The target was a bacterial tellurite resistance protein of the TerB family. The site was a largely helical surface with adjoining loops, where a hydrophobic patch lay among many acidic side chains. The binder was an antibody Fv.

Target sequence: MTQPQREALFDLLTLSIYADAHISLTEERLLESAFIAEGWDSEYPKSLFIDESFARAREMAESDDSIFDYINERAQVFTTKTAQKEVLGVVKGILKSDGETPEENEFYSLLVQALPKAK

Starting heavy and light chains: VH: EVKLVESGGGLVQPGGSLRLACATSGFTDIIYLISWVRQPPGKALEWLGFIIIFEQSGTTEYSASVKGRFTISRDNSQSSLYLQMNTLRAEDSATYYCARNPVNGFFNLHYWGQGTLVTVSA VL: DIVMTQSPSSLAVSAGEKVTMNCKSSQSLLSPSRRRRRLAWYQQKPGQSPKLLIYWASTRASGVPDRFTGSGSGTDFALTISSVQAEDLAVYYCKQHGSTFTFGGGTKLEIK

In silico complex, binder last:
């Protein structure tokens, strides 16, 4: 996962927290593997990015329009089939741990619609 | 065993400062929320602020009533959370609780400490 | 800021009676994902710390008896106790969880 993809994934996960008011064990494992274990490949301070991600998510989660625009913007960095399978697998895993199907979840549906055509 | 313990309460003069601590144990989450909530004797619960913790980051939010006077922080070892209270007033006299989210309800305060009493009087 | 208003401020009932108490918010508490109503209920028995009863408006926390039922949507919410027990003597608080949290003023339940 590239640094922009790592940042986008974190932004989508923080948005999910504010939009759904929930965090699952699956989300924690993905944060650990993708964000802690993979490292940080940027001169921008990691802790500042994390704080700003929560602040952005809090603001964007206030309306359906801002949620849609934010998901659409963040999804654009997942340009390959492999990256798209990875990010969708993340969201599917979260939904299964909550006892929901991907088809019934509005967040999952918006993400699927927002992903660019894979190369 | 999940446990929250507040400490640092006591008697303080108006205009003074006090630092409360919240010690947590028995939790394995890598991302979690701790809130401070107070209750004056015989009165309603009042939320003061929270901190969301992930790695070295600690995103805070405060109620309008204490913003600018109270600060939520953690130490470098991440062993305790603190509520720094400055410019204390008589109306800040209360039992102070720390409370934490469960796994499946991030903004819900499932785990509570027993509270620590703060008395602001001349 | 979201204002939370609880009613009544107090009530007294006999054991076995049904009780409904209300919580109103100044703004809708429906989450943007439409999956969650951002409202919880807390019970505080005399001399004790608060205890989470209901979250997401209607989901009972672990160990909470079936007689406690949360309902409502938008700005209007209710906590119902279907058959009040002596141990239900407490103050009940609602709380919203948007970008900040706000507790209501509480409803004191007494058992005659």

Every structure and change in binding described here was predicted, not measured. Numbering is sequential along each chain, and antibody residues are called heavy or light.

At the start, heavy CDR1 and CDR2 covered the hydrophobic patch around target L31, I50 and F54. Heavy CDR3 lay along the target stretch from I17 to L25, and the arginine-rich light CDR1 faced target D20, D64, D98 and E100. This design was the first baseline.

Step 1 combined V to I at heavy position 103, S to T at light position 31 and R to L at light position 36, and was far inferior by the score. In the baseline, heavy V103 rested on target L25, while light S31 and R36 hydrogen-bonded to the backbone of target A19 and D20, respectively. A leucine side chain cannot make such a bond, but the variant could not be placed reliably, so the cause remained uncertain.

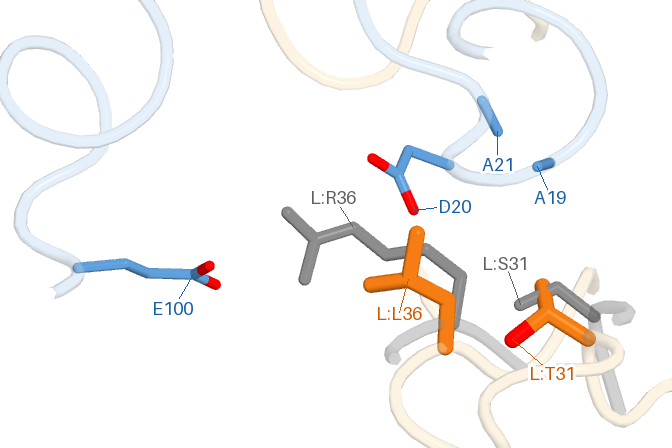
Light R36 to L and S31 to T, overlaid on the baseline pose near target A19 and D20, with old side chains gray, new ones orange and target residues blue. Throughout, dashed lines are the polar contacts of just the one model drawn; the text goes by what most predictions agree on, which may be fewer bonds.

Step 2 changed F to I at position 54, E to D at position 55 and G to T at position 58, all in the heavy chain. The variant was predicted to bind much more weakly. Heavy F54 had nestled among target F10, L31, F35 and I50, heavy E55 had paired with target K46, and heavy G58 had grazed target D51. Shortening the first two side chains may have put their partners out of reach, though there was no trustworthy pose to confirm it.

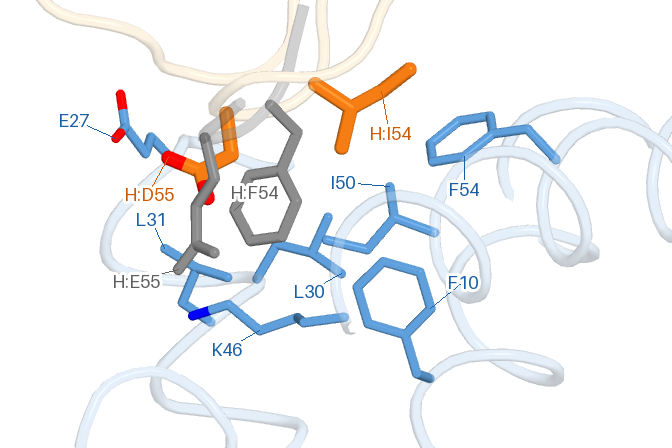
Heavy F54 to I and E55 to D, with target F10, L31, K46 and I50.

Step 3, T to P at heavy position 59 with S to N at light position 33, was predicted to bind more tightly and became the baseline. The proline kept threonine's contact with target F54 but gave up a hydrogen bond to target D51. The asparagine lost serine's bonds to target A19 and D20 and only brushed the surface. These losses do not explain a gain. Elsewhere, however, light R38 found the backbone of target Y18, and heavy D29 no longer sat close to the like-charged target E28, so the benefit may have been indirect.

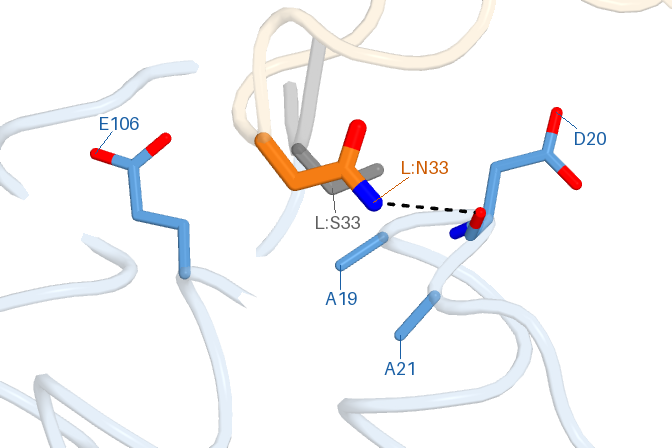
Light S33 to N, with target A19, D20 and E106.

In step 4, S to R at heavy position 57 and R to Y at light position 34 left predicted binding about the same, and neither was kept. Heavy R57 replaced hydrogen bonds to target S47 and D51 with packing on the former and a salt bridge to the latter. Light Y34 gave up a salt bridge to target D64, but lay against target A19, A21, E106 and F107, bonding to the backbone of the last. The trades apparently balanced.

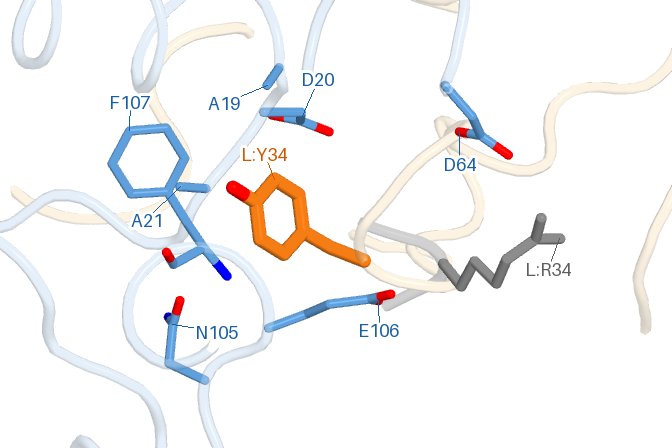
Light R34 to Y, with target A19, D64, E106 and F107.

Step 5 put L to E at position 33 and F to L at position 106 into the heavy chain, and the result was far inferior by the score. Heavy F106 had spanned target I17 and L25, whereas leucine reached only I17. Heavy position 33 made no lasting target contact in either form, but heavy D29 and E55 now sat near target E28 and E32. Reduced packing and extra negative charge near an acidic surface were both plausible costs.

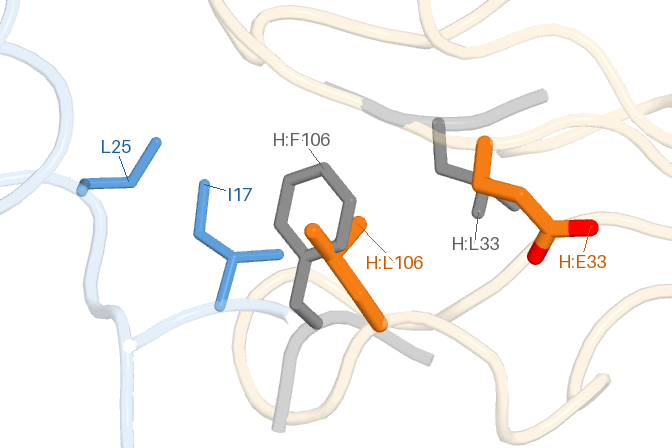
Heavy F106 to L and L33 to E, with target I17 and L25.

Step 6 brought D to R at heavy position 29, N to E at heavy position 104 and N to R at light position 33. It was superior by the score, and all three mutations were carried forward. The pose shifted, and where aspartate had hardly met the target, heavy R29 formed a salt bridge with target E28, lay along L25 and bonded to the I23 backbone. Light R33 likewise turned a marginal contact into a salt bridge with target D64, plus packing and a backbone bond at target L95. Heavy E104 leaned on target H22, as asparagine had. Matching arginines to acidic residues was the likeliest benefit, although no mutation was tested alone.

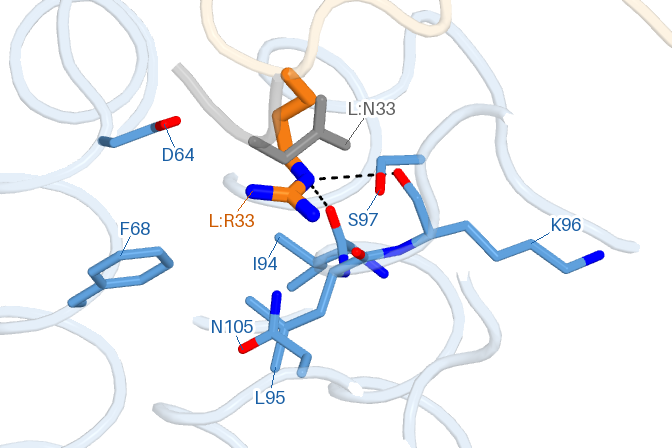
Light N33 to R, with target D64 and L95.

Step 7 made R to K at position 33 and R to D at position 34 in the light chain, and was predicted to bind far more weakly. Light R33 had been holding target D64 and L95, while light R34 only skimmed target D98. No dependable pose emerged. Lysine may have failed to reproduce arginine's hydrogen bonding, or the aspartate may have been repelled by its acidic surroundings.

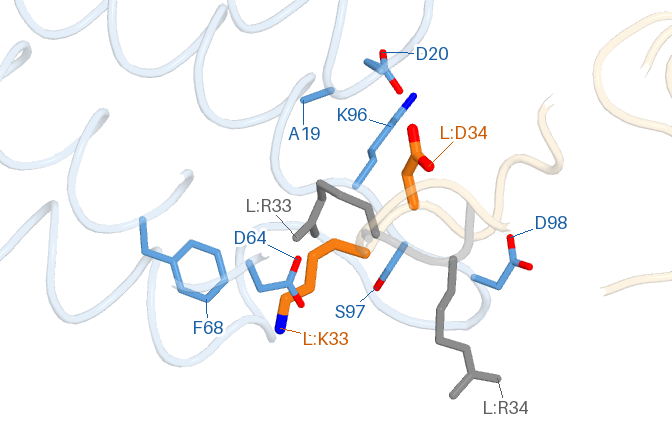
Light R33 to K and R34 to D, overlaid on the baseline pose near target D64 and D98.

Step 8, F to M at heavy position 106 with F to Y at heavy position 107, was inferior by the score. Methionine retained target I17 but lost target I23 and a backbone-to-backbone bond with A21. Tyrosine kept target Y18, but touched D20 instead of I17 and A21, and the pose moved. These chemically mild mutations suggested that this surface was sensitive to side-chain shape and perhaps to an added hydroxyl.

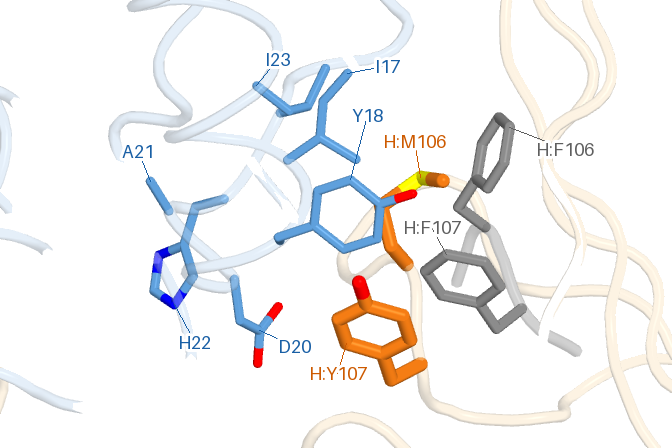
Heavy F106 to M and F107 to Y, with target I17, Y18, D20, A21 and I23.

With R to F at heavy position 29 and V to E at heavy position 103, step 9 was predicted to bind much more weakly. Phenylalanine could not supply the salt bridge to target E28, and glutamate put a charge where valine had met the hydrophobic target L25. Either could have mattered, but the modelled complex was too uncertain to show new contacts.

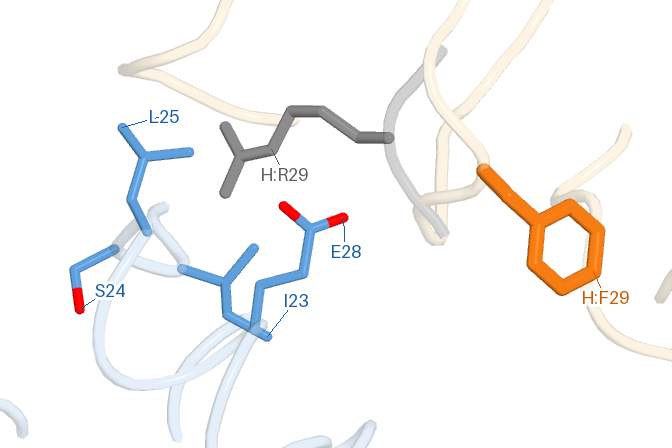
Heavy R29 to F, overlaid on the baseline pose near target I23, L25 and E28.

Step 10 paired F to G at heavy position 54 with V to L at heavy position 103, and proved far inferior by the score. The ring had contacted target F10, L31, F35, I36 and I50, whereas glycine, in a shifted pose, merely grazed target E27. Heavy L103 left target L25, and heavy R29 lost its hold on target E28. Stripping the ring from the hydrophobic patch probably removed an anchor, though the leucine may have contributed.

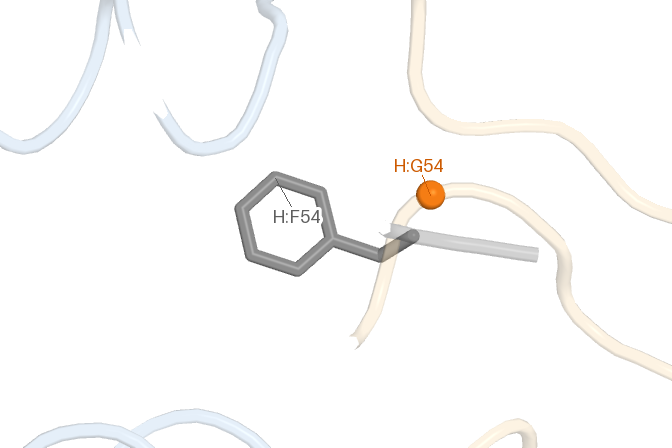
Heavy F54 to G, with the old binder overlaid on the new pose and no target residue near enough to draw.

Step 11 introduced R to E at light position 33 and R to D at light position 35. This design was predicted to bind far more weakly. Light E33 abandoned target D64 and L95 for H22, and light D35 lost the arginine's contact with target K96. The pose changed, and heavy CDR1 lost contacts too. That fitted repulsion between a newly acidic loop and an acidic part of the target.

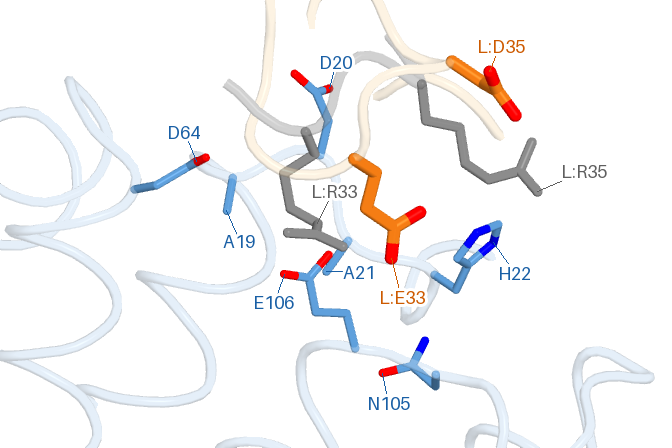
Light R33 to E and R35 to D, with target D20, H22 and D64.

In step 12, F to I at heavy position 107 and R to K at light position 36 gave a design markedly inferior by the score. Isoleucine kept target A21 but lost I17 and Y18. Light R36 had gripped target D20 through both a salt bridge and a backbone hydrogen bond, whereas lysine scarcely reached it. Preserving hydrophobicity and charge seemed insufficient without the ring and the guanidinium group.

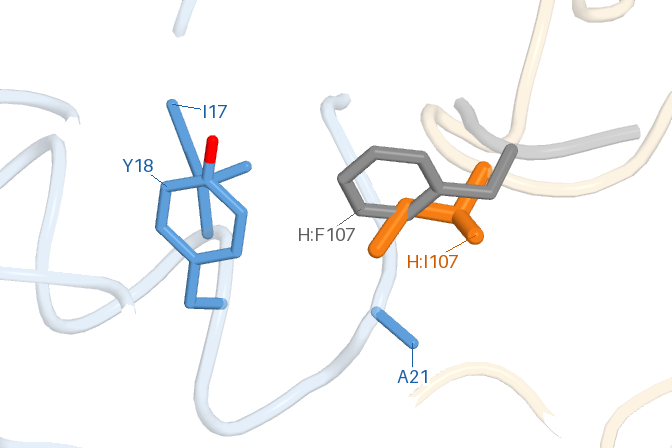
Heavy F107 to I, with target I17, Y18 and A21.

Step 13 changed F to T at heavy position 54 and G to T at heavy position 105, and was predicted to bind much more weakly. Heavy T54 touched only target F54, losing the whole cluster that the ring had occupied, and the pose shifted. Heavy position 105 stayed marginal, near target A21. Lost packing was again the simplest reading, although replacing glycine could also have strained heavy CDR3.

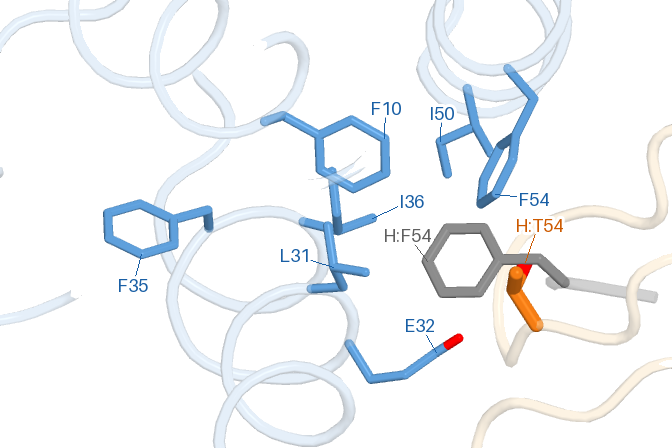
Heavy F54 to T, with target F10, L31, F35, I50 and F54.

Step 14, P to R at heavy position 59 with F to L at heavy position 106, came out far inferior by the score. Heavy R59 still lay on target F54 and added A55, but brought its positive charge close to target R58. Heavy L106 kept target I17 while losing I23 and the backbone bond to A21, much as methionine had. Repulsion and poorer packing may both have counted.

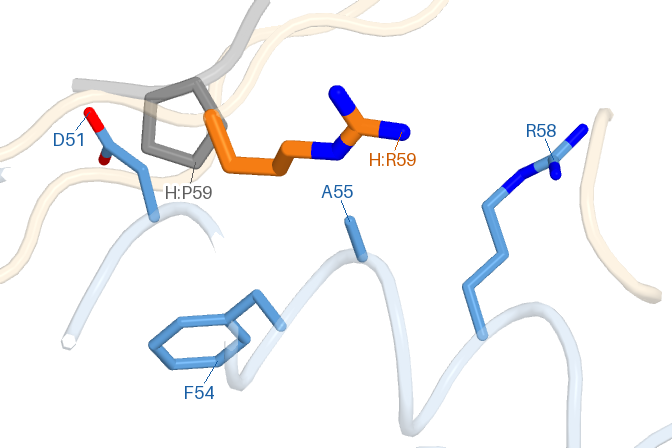
Heavy P59 to R, with target F54, A55 and R58.

Step 15 tried R to N at heavy position 29 and W to Q at light position 56. It was roughly level by the score, so the baseline stayed. In a shifted pose, heavy N29 held target E28 by a hydrogen bond instead of a salt bridge, and light Q56 lost tryptophan's contact with target H22. A neutral polar partner for target E28 therefore seemed adequate, and the tryptophan dispensable, at least in this combination.

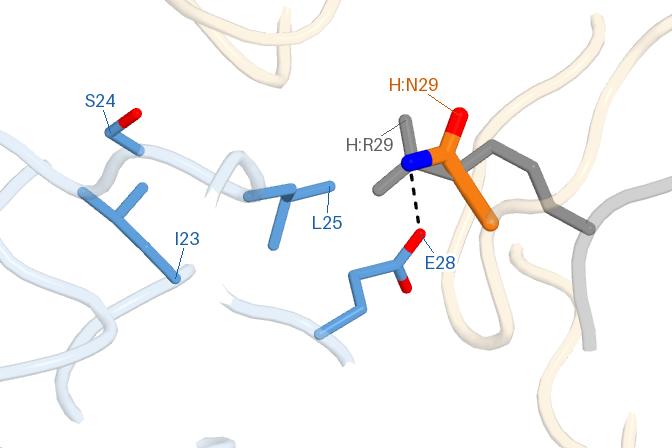
Heavy R29 to N, with target I23, L25 and E28.

Step 16 combined N to D at heavy position 108 with P to N at light position 32. It was predicted to bind more tightly, and both mutations were kept. Heavy position 108 had no persistent target contact before or after. Light N32 kept proline's contact with target S63 but not E62, and light R33 lost its bond to target L95. The contacts did not explain the improvement.

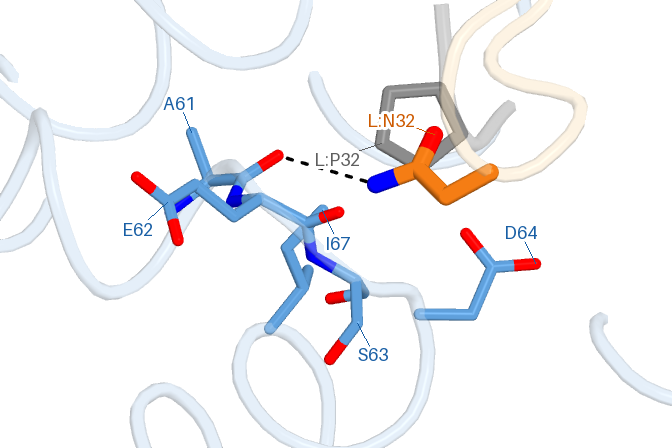
Light P32 to N, with target E62 and S63.

That design was the best overall, far superior to the start by the score and with a confidently predicted interface. Its mutations gave heavy R29, P59, E104 and D108, and light N32 and R33.

Final heavy and light chains: VH: EVKLVESGGGLVQPGGSLRLACATSGFTRIIYLISWVRQPPGKALEWLGFIIIFEQSGPTEYSASVKGRFTISRDNSQSSLYLQMNTLRAEDSATYYCARNPVEGFFDLHYWGQGTLVTVSA VL: DIVMTQSPSSLAVSAGEKVTMNCKSSQSLLSNRRRRRRLAWYQQKPGQSPKLLIYWASTRASGVPDRFTGSGSGTDFALTISSVQAEDLAVYYCKQHGSTFTFGGGTKLEIK

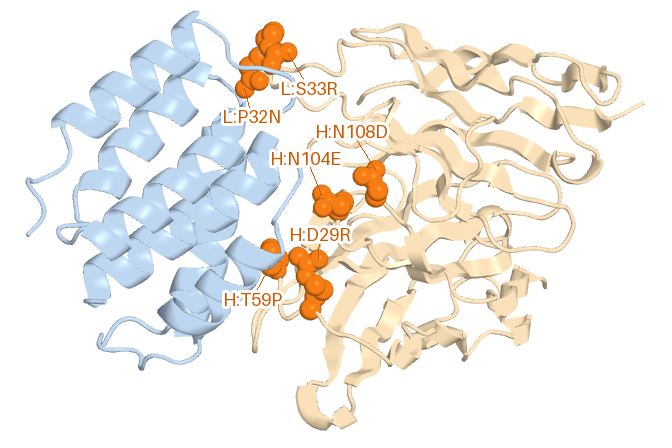
The whole final complex, with the target pale blue, the binder pale orange and side chains that differ from the start as orange spheres.

For this target, the predictions favored an aromatic core with polar, mostly basic flanks, bearing in mind that mutations always came in groups. The core was heavy F54 against target F10, L31, F35, I36 and I50, and heavy F106 and F107 over target I17, Y18, A21 and I23. Heavy I30, I31, I52, P59 and V103 added hydrophobic packing. Around it, the favored partners were arginine or asparagine at heavy position 29 for target E28, light R36 for target D20, and a light CDR1 arginine for target D64, a role that light R34 rather than R33 filled in the final model. Heavy E55 and E61 answered the basic target K46 and R58. The predictions argued against replacing any of the three phenylalanines, putting acids in place of the light CDR1 arginines, or bringing positive charge up to target R58.